# Design review of a minibinder against an IS200/IS605 family transposase

An arginine sits where a loop of the target runs into a strand, placing a long, charged side chain just ahead of an aromatic pair, tyrosine and phenylalanine. The target is an IS200/IS605 family transposase from Bacillota, possibly a single domain of it, and the binder was a 66-residue minibinder.

Target sequence: MKKDEYRRTNTTVSLLNYHFVFCPRYRRKIFDLADVEEYFRNLVAEVCGQHDLQILAMECHHDHVHLFVSAPPTTAPYEIMKWIKSATSRKIRMQFPALKSMSALWTRSYFVSTAGNVSSAAIQNYVETQKTRP

Starting binder sequence: VKLSEDMKDLIQVLKDDGLLSEGPPSPDFDELLEGEEDTEESYFKNPRPYLVWLDKDGNVQVERVQ

Predicted complex (target, then binder):
């Protein structure tokens, strides 16, 4: 469980927690390629640092990503997807020759859900356990 | 509502991962219009939100938000 469950109150919290799910085009299994997941995680961390986003949890499955982030209330979820998708699509396609033929790495579509502090621990645990589900 | 293949794929991931709510709509996501190409430029377009949920019979329901 993340540390901030003990310290946050509804009256002092100014951050929003978003759970994103998004897929590579064609449901391509990009994370089965060597080093792609590590490179992707580093890029997402860089983008999040540039935009005052905190990664609470991230799971890279074969062909989709679960991303749980904390963001300022002035940042809309589509902006977060724009920054992450544009940066990761360009850099990953240039870094990995097997992916260079794709004109874009990700589909446009994404799932987003918001949670208040009360339910954030449940969502974070859900994201962290996705690799073990049947 | 006519769904793109990309939307069908995402919805299937959400079903498999247990993220679709029964009853009240789930959060929005974006979709390409029929005939649009999925390019990196599309990441900069305004989203076109949809509501996705499971009805009482377990069937996926999709409704475009206007």
């Amino acid at each position: 469980m993340k540390k901030d469950e003990y310290r946050r109150t509804n009256t002092t919290v100014s951050l929003l927690n978003y759970h994103f799910v998004f897929c590579p085009r064609y449901r391509r299994k990009i994370f089965d390629l060597a080093d792609v997941e590590e490179y992707f995680r580093n890029l997402v961390a860089e983008v999040c640092g540039q935009h005052d986003l905190q990664i609470l949890a991230m799971e890279c499955h074969h062909d989709h990503v679960h991303l749980f982030v904390s963001a300022p209330p002035t940042t809309a979820p589509y902006e977060i997807m724009k920054w992450i998708k544009s940066a990761t699509s360009r850099k990953i396609r240039m870094q990995f020759p097997a992916l260079k033929s794709m004109s874009a790495l990700w589909t446009r579509s994404y799932f987003v859900s918001t949670a208040g502090n009360v339910s954030s621990a449940a969502i974070q645990n859900y994201v962290e356990t996705q690799k073990t589900r049947p | 509502v006519k769904l793109s293949e990309d939307m069908k794929d995402l919805i299937q991931v959400l079903k498999d991962d247990g993220l679709l709510s029964e009853g009240p709509p789930s959060p929005d996501f974006d979709e390409l219009l029929e005939g649009e190409e999925d390019t990196e430029e599309s990441y900069f377009k305004n989203p076109r939100p949809y509501l996705v949920w499971l009805d009482k019979d377990g069937n996926v329901q999709v409704e475009r938000v206007q």

All structures and changes in binding described here were predicted, and none was measured.

Candidate 1. p.Asp17Met+p.Pro27Trp left predicted binding about level with that of the starting design. The replacements put large hydrophobic side chains in the binder's first helix and first strand. Neither version could be placed reliably on the target, so there were no contacts to interpret, and the starting design was kept.

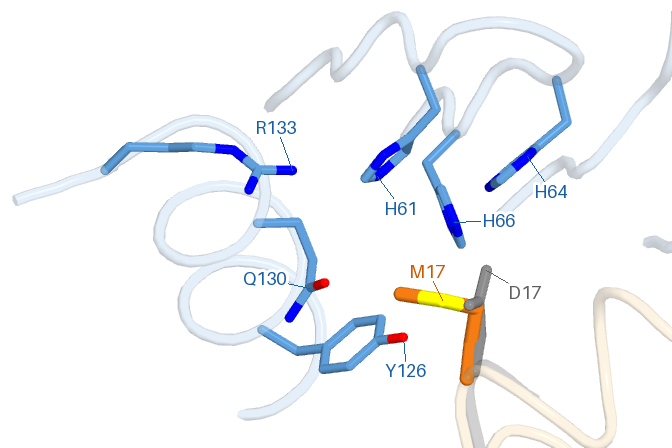
Close-up of p.Asp17Met, with the old side chain gray, the new one orange, and target residues including His64, His66 and Tyr126 blue. Dashes in these pictures mark polar contacts in a single prediction; only those that persist from model to model count as bonds in the text.

Candidate 2. Under p.Ser26Ile+p.Asp28Val, the modelled interface became far stronger, and the binder took up a defined position. In its first strand, Ile26 rested against target Phe111 and Val28 grazed target Tyr110. Branched hydrophobic residues favor strands and plausibly suited this aromatic surface, although their separate effects were untested. Both were carried forward.

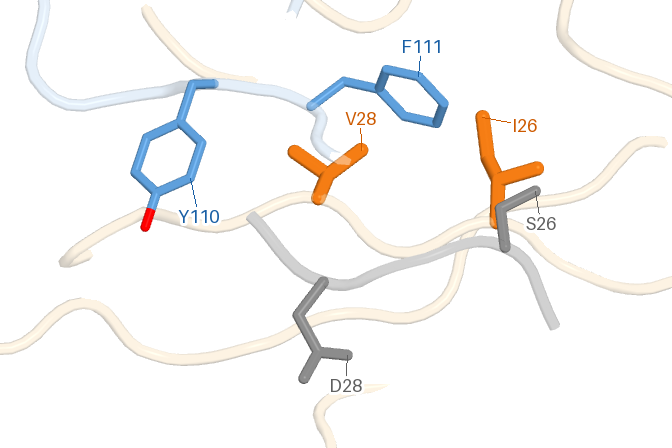
Close-up of p.Ser26Ile+p.Asp28Val with target Tyr110 and Phe111.

Candidate 3. With p.Phe29His, binding was predicted to be compromised. This binder strand position kept its backbone hydrogen bond and packing with target Tyr110 but no longer reached target Val112. The smaller, more polar ring probably covered the patch less well. Contacts also came and went elsewhere, and the replacement was dropped.

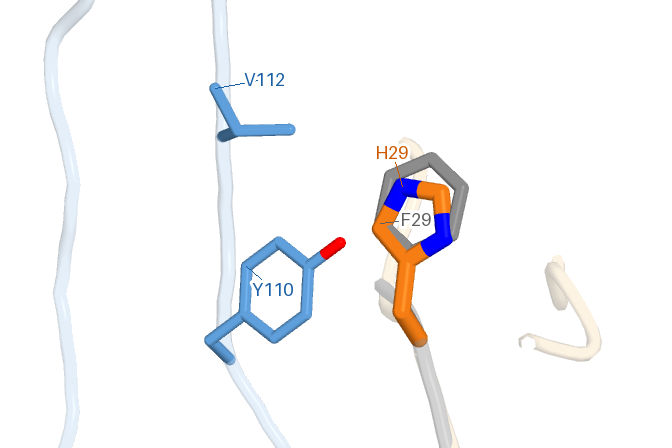
Close-up of p.Phe29His with target Tyr110 and Val112.

Candidate 4. Next to the best design so far, the p.Phe29Asn variant was predicted to bind worse. Asparagine only brushed target Arg108, Ser109 and Tyr110, giving up both the backbone pairing and the packing of phenylalanine. This again suggested that the position needed a hydrophobic ring in this arrangement of the strand, and binder Phe29 stayed.

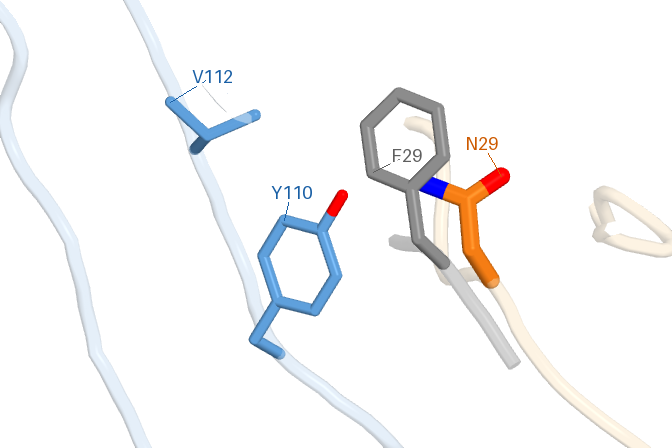
Close-up of p.Phe29Asn with target Tyr110 and Val112.

Candidate 5. p.Glu40Gly left the design a weaker predicted binder. From a binder loop, the glutamate had formed a salt bridge with target Arg93 and hydrogen bonds to target Ser89 and the Arg90 backbone. Glycine made only a glancing contact with target Arg108. Losing these polar links, perhaps along with a loosening of the loop, was the likely cost, and the glutamate was retained.

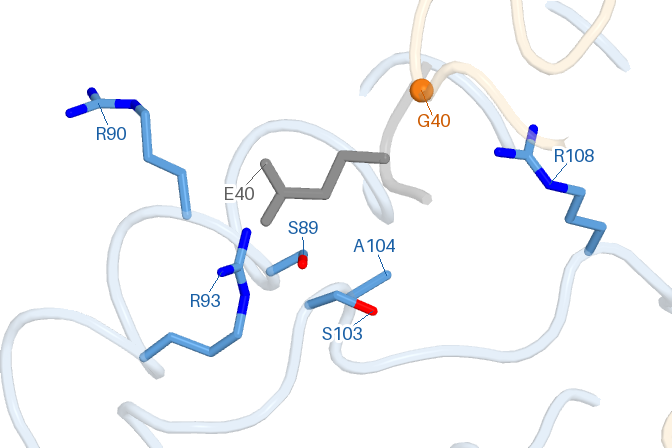
Close-up of p.Glu40Gly with target residues including Ser89, Arg90 and Arg93.

Candidate 6. Under p.Leu14Ile+p.Asp17Tyr, both in the binder's first helix, the computed interface became far weaker. Isoleucine kept leucine's contact with target Phe111 but lost target Val21. Tyrosine exchanged aspartate's hydrogen bond to target His66 for one to target His61 and packed more widely. Either lost packing or added bulk could have been responsible, and neither replacement was kept.

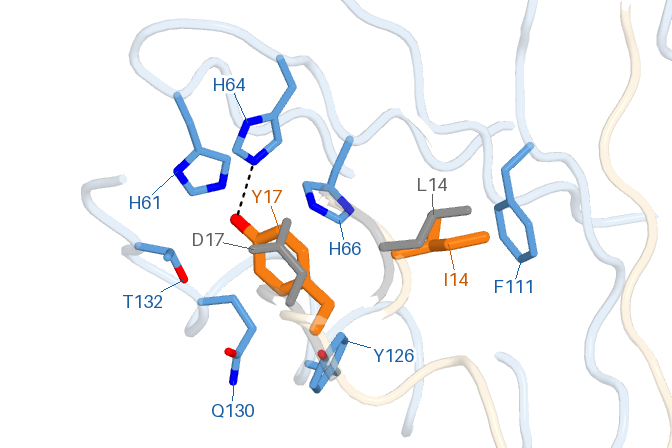
Close-up of p.Leu14Ile+p.Asp17Tyr with target residues including His61, His64, His66 and Phe111.

Candidate 7. With p.Asp17Thr+p.Glu40Tyr, binding was expected to suffer. Threonine lay against target His64 and His66 without aspartate's hydrogen bonds to them. Tyrosine skimmed target Lys85, Ser86, Ser89 and Trp106 and could not replace the salt bridge to target Arg93. Two carboxylates went at once, so the cost could not be divided between them, and the pair was set aside.

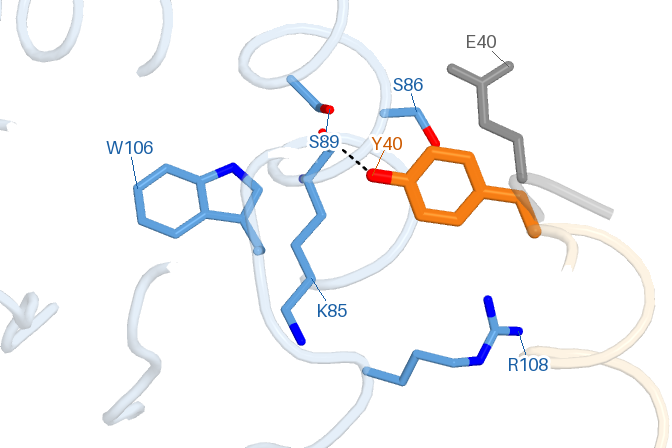
Close-up of p.Glu40Tyr, with the old binder laid onto the new pose, showing target Lys85, Ser86, Ser89, Trp106 and Arg108.

Candidate 8. Compared with the best design so far, the p.Pro27Val variant bound better in the prediction and was carried forward. Both side chains only lightly touched target Phe111 and Val112, so direct contact did not explain the gain. Removing proline may have let the binder strand adopt a more regular shape. Nearby, binder Glu31 gained a salt bridge with target Arg108.

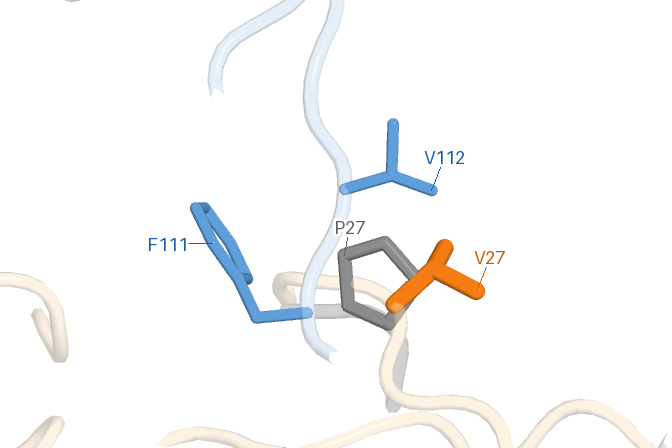
Close-up of p.Pro27Val with target Phe111 and Val112.

Candidate 9. p.Phe29His, now made alongside binder Val27, left a far weaker predicted binder. Histidine still lay against target Tyr110 but lost both the backbone hydrogen bond to it and the contact with target Val112. The salt bridge from binder Glu31 also disappeared. Broken strand pairing may explain why the penalty exceeded that in candidate 3, and phenylalanine was again kept.

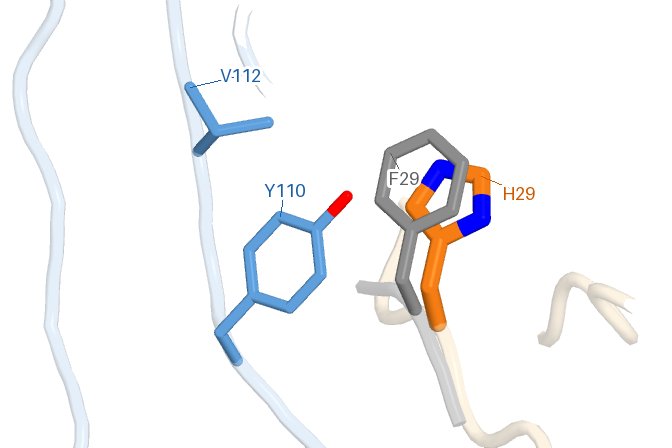
Close-up of p.Phe29His beside target Tyr110 and Val112.

Candidate 10. Under p.Pro25Val, the modelled interface became far stronger, making this the best design so far. Proline had made no lasting contact, whereas valine took over from binder Ile26 against target Phe111. Binder Ile26 now paired its backbone with target Val112, and binder Phe29 left target Tyr110. The strand appeared to have slipped into a new register, perhaps freed by the loss of proline. In the helix, binder Asp6 gained a salt bridge with target Arg25.

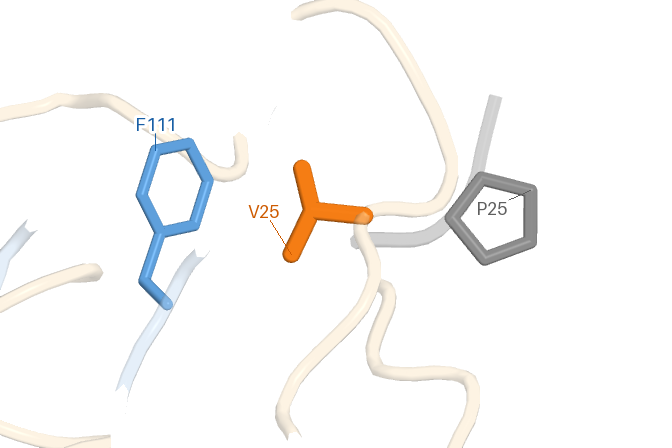
Close-up of p.Pro25Val with target Phe111, the old binder laid onto the new pose.

Candidate 11. With p.Met7Gly, predicted binding was impaired. Both residues only grazed target Ser109, but neighboring binder Asp6 lost its hydrogen bonds to target Arg108 and Ser109. Glycine may have destabilized the helix that positioned this aspartate, and it was not adopted.

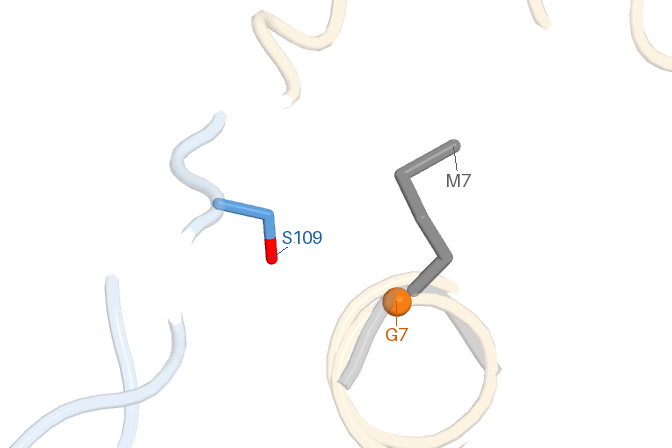
Close-up of p.Met7Gly with target Ser109.

Candidate 12. Against the best design so far, the p.Leu14Ala variant was computed to bind far worse. Leucine had reached from the binder helix to target Val21 and Phe111, while alanine held no consistent contact. The shorter side chain probably left a hydrophobic gap, and leucine was kept.

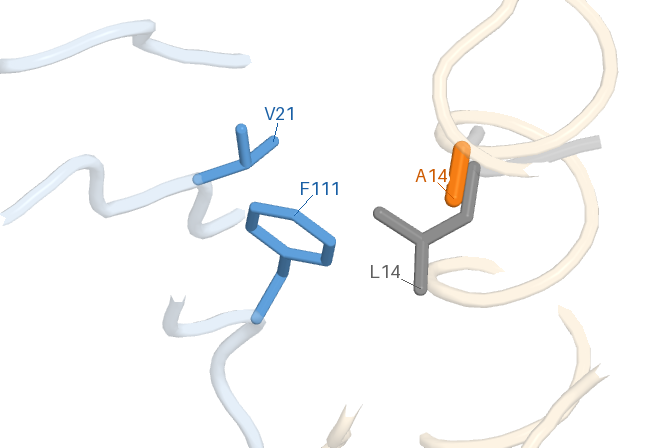
Close-up of p.Leu14Ala with target Val21 and Phe111.

Candidate 13. p.Phe29Ser left the design about as good a predicted binder and was not carried forward. Phenylalanine now lay against target Arg108 and Ser109, which serine scarcely reached. The contrast with earlier replacements here suggested that the ring mattered while it covered target Tyr110 and Val112, and became dispensable once the strand had moved.

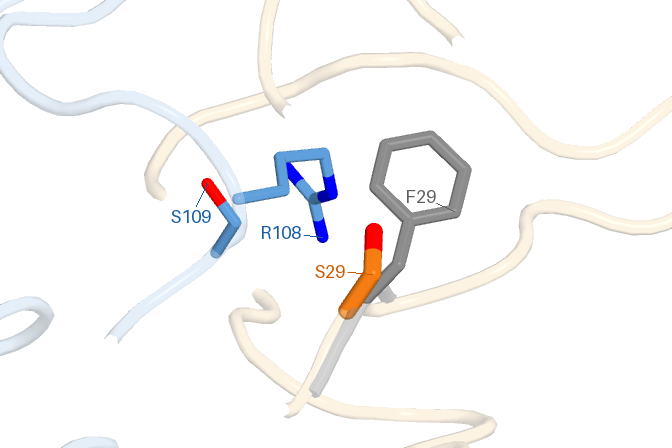
Close-up of p.Phe29Ser with target Arg108 and Ser109.

Candidate 14. Under p.Leu32Phe, the predicted interface became weaker. The new ring, in a binder loop, pressed against target Arg108, which leucine had only brushed. Meanwhile, binder Asp6 lost its contacts with target Arg108 and Ser109. The ring may have competed with the helix for the arginine, and it was discarded.

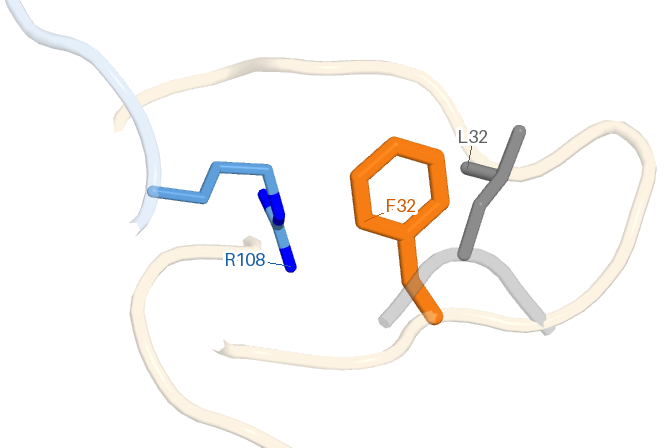
Close-up of p.Leu32Phe with target Arg108.

Candidate 15. With p.Tyr43Phe, binding was expected to be essentially unchanged. This binder loop residue kept its packing against target Ala104, Thr107 and Arg108 and lost only a hydrogen bond to the backbone of target Trp106. The hydroxyl therefore seemed to add little, though tyrosine remained in the design.

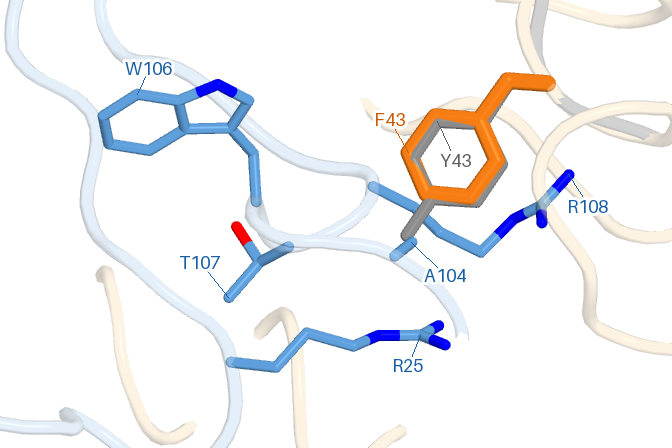
Close-up of p.Tyr43Phe with target residues including Ala104, Trp106, Thr107 and Arg108.

Candidate 16. Next to the best design so far, the p.Asp9Lys+p.Val25Asn variant was predicted to bind far worse. In the binder helix, lysine brought a positive charge close to target Arg27, where aspartate had offered a negative one. In the strand, asparagine still met target Phe111, but with a polar amide. Either mismatch could account for the loss, and both replacements were dropped.

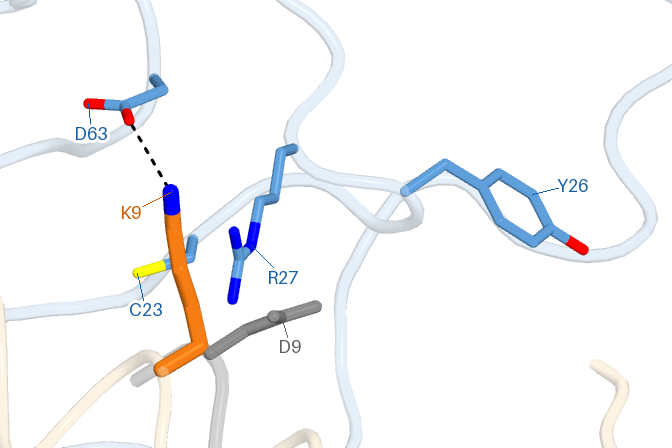
Close-up of p.Asp9Lys with target Cys23, Tyr26, Arg27 and Asp63.

Candidate 17. p.Val27Tyr+p.Phe44Gln left a far weaker binder in the model and shifted its pose. Binder Phe44 had nestled among target Tyr78, Met81, Lys82 and Lys85; glutamine kept only Lys82 and added a hydrogen bond to target Ser86. Tyrosine, like valine, made only slight contact with the target strand. Lost aromatic packing was a plausible cause but was not isolated, and neither replacement was kept.

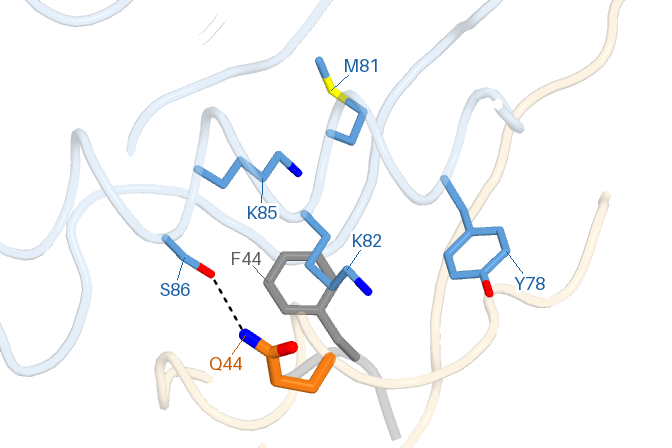
Close-up of p.Phe44Gln with target Tyr78, Met81, Lys82, Lys85 and Ser86.

Candidate 18. Under p.Asp16Ser, the computed interface became neither clearly stronger nor weaker. The aspartate, in the binder helix, had only just reached target Arg27, and serine made no persistent contact. The position appeared peripheral and was left as it was.

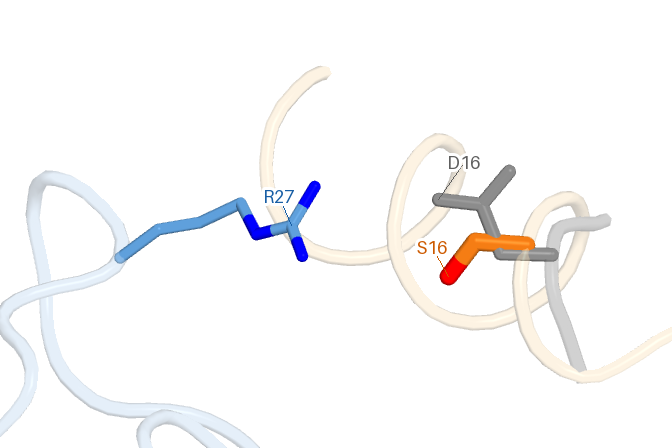
Close-up of p.Asp16Ser with target Arg27.

Candidate 19. With p.Pro47Glu, predicted binding stayed about the same. Proline in the binder's second strand had rested on target Tyr78, whereas glutamate only skimmed target Tyr78 and Tyr110. Binder Asp6 also lost its salt bridge with target Arg25, suggesting that neither that bridge nor the proline's packing was essential. The replacement was not taken up.

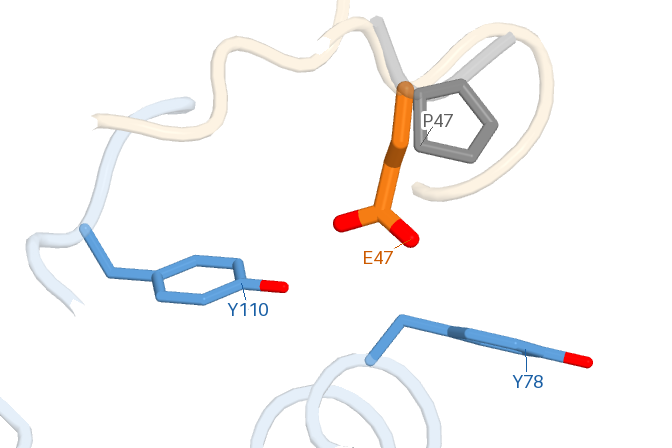
Close-up of p.Pro47Glu with target Tyr78 and Tyr110.

The best design overall was candidate 10, which carried p.Pro25Val+p.Ser26Ile+p.Pro27Val+p.Asp28Val. It had a confidently modelled interface and was predicted to bind far better than the starting design.

Final binder sequence: VKLSEDMKDLIQVLKDDGLLSEGPVIVVFDELLEGEEDTEESYFKNPRPYLVWLDKDGNVQVERVQ

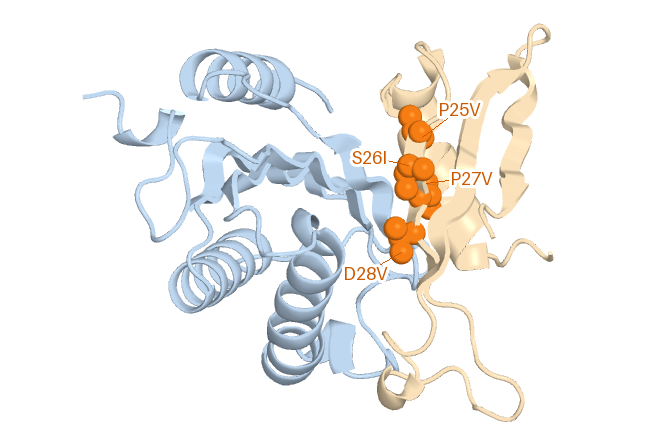
The whole final complex, with the target pale blue, the binder pale orange, and side chains that differ from the start as orange spheres.

The predictions favored a binder strand with branched hydrophobic residues, free of proline, at positions 25 to 28. Binder Val25 covered target Phe111, while the backbones of binder Ile26, Val28 and Asp30 paired with target Val112, Tyr110 and Arg108, respectively. Phenylalanine at binder position 29 appeared to matter only when it faced target Tyr110 and Val112.

In the binder helix, the predictions favored leucine at position 14, long enough to span target Val21 and Phe111. In the binder loop, they favored glutamate at 40, facing target Arg93, and accepted either tyrosine or phenylalanine at 43. Support for binder Asp9 beside target Arg27, binder Asp17 beside the target histidines, and binder Phe44 against the target helix was less certain because it came from paired replacements. The predictions argued against glycine at binder positions 7 and 40, a short side chain at 14, phenylalanine at 32 beside target Arg108 and, more tentatively, a positive charge facing target Arg27.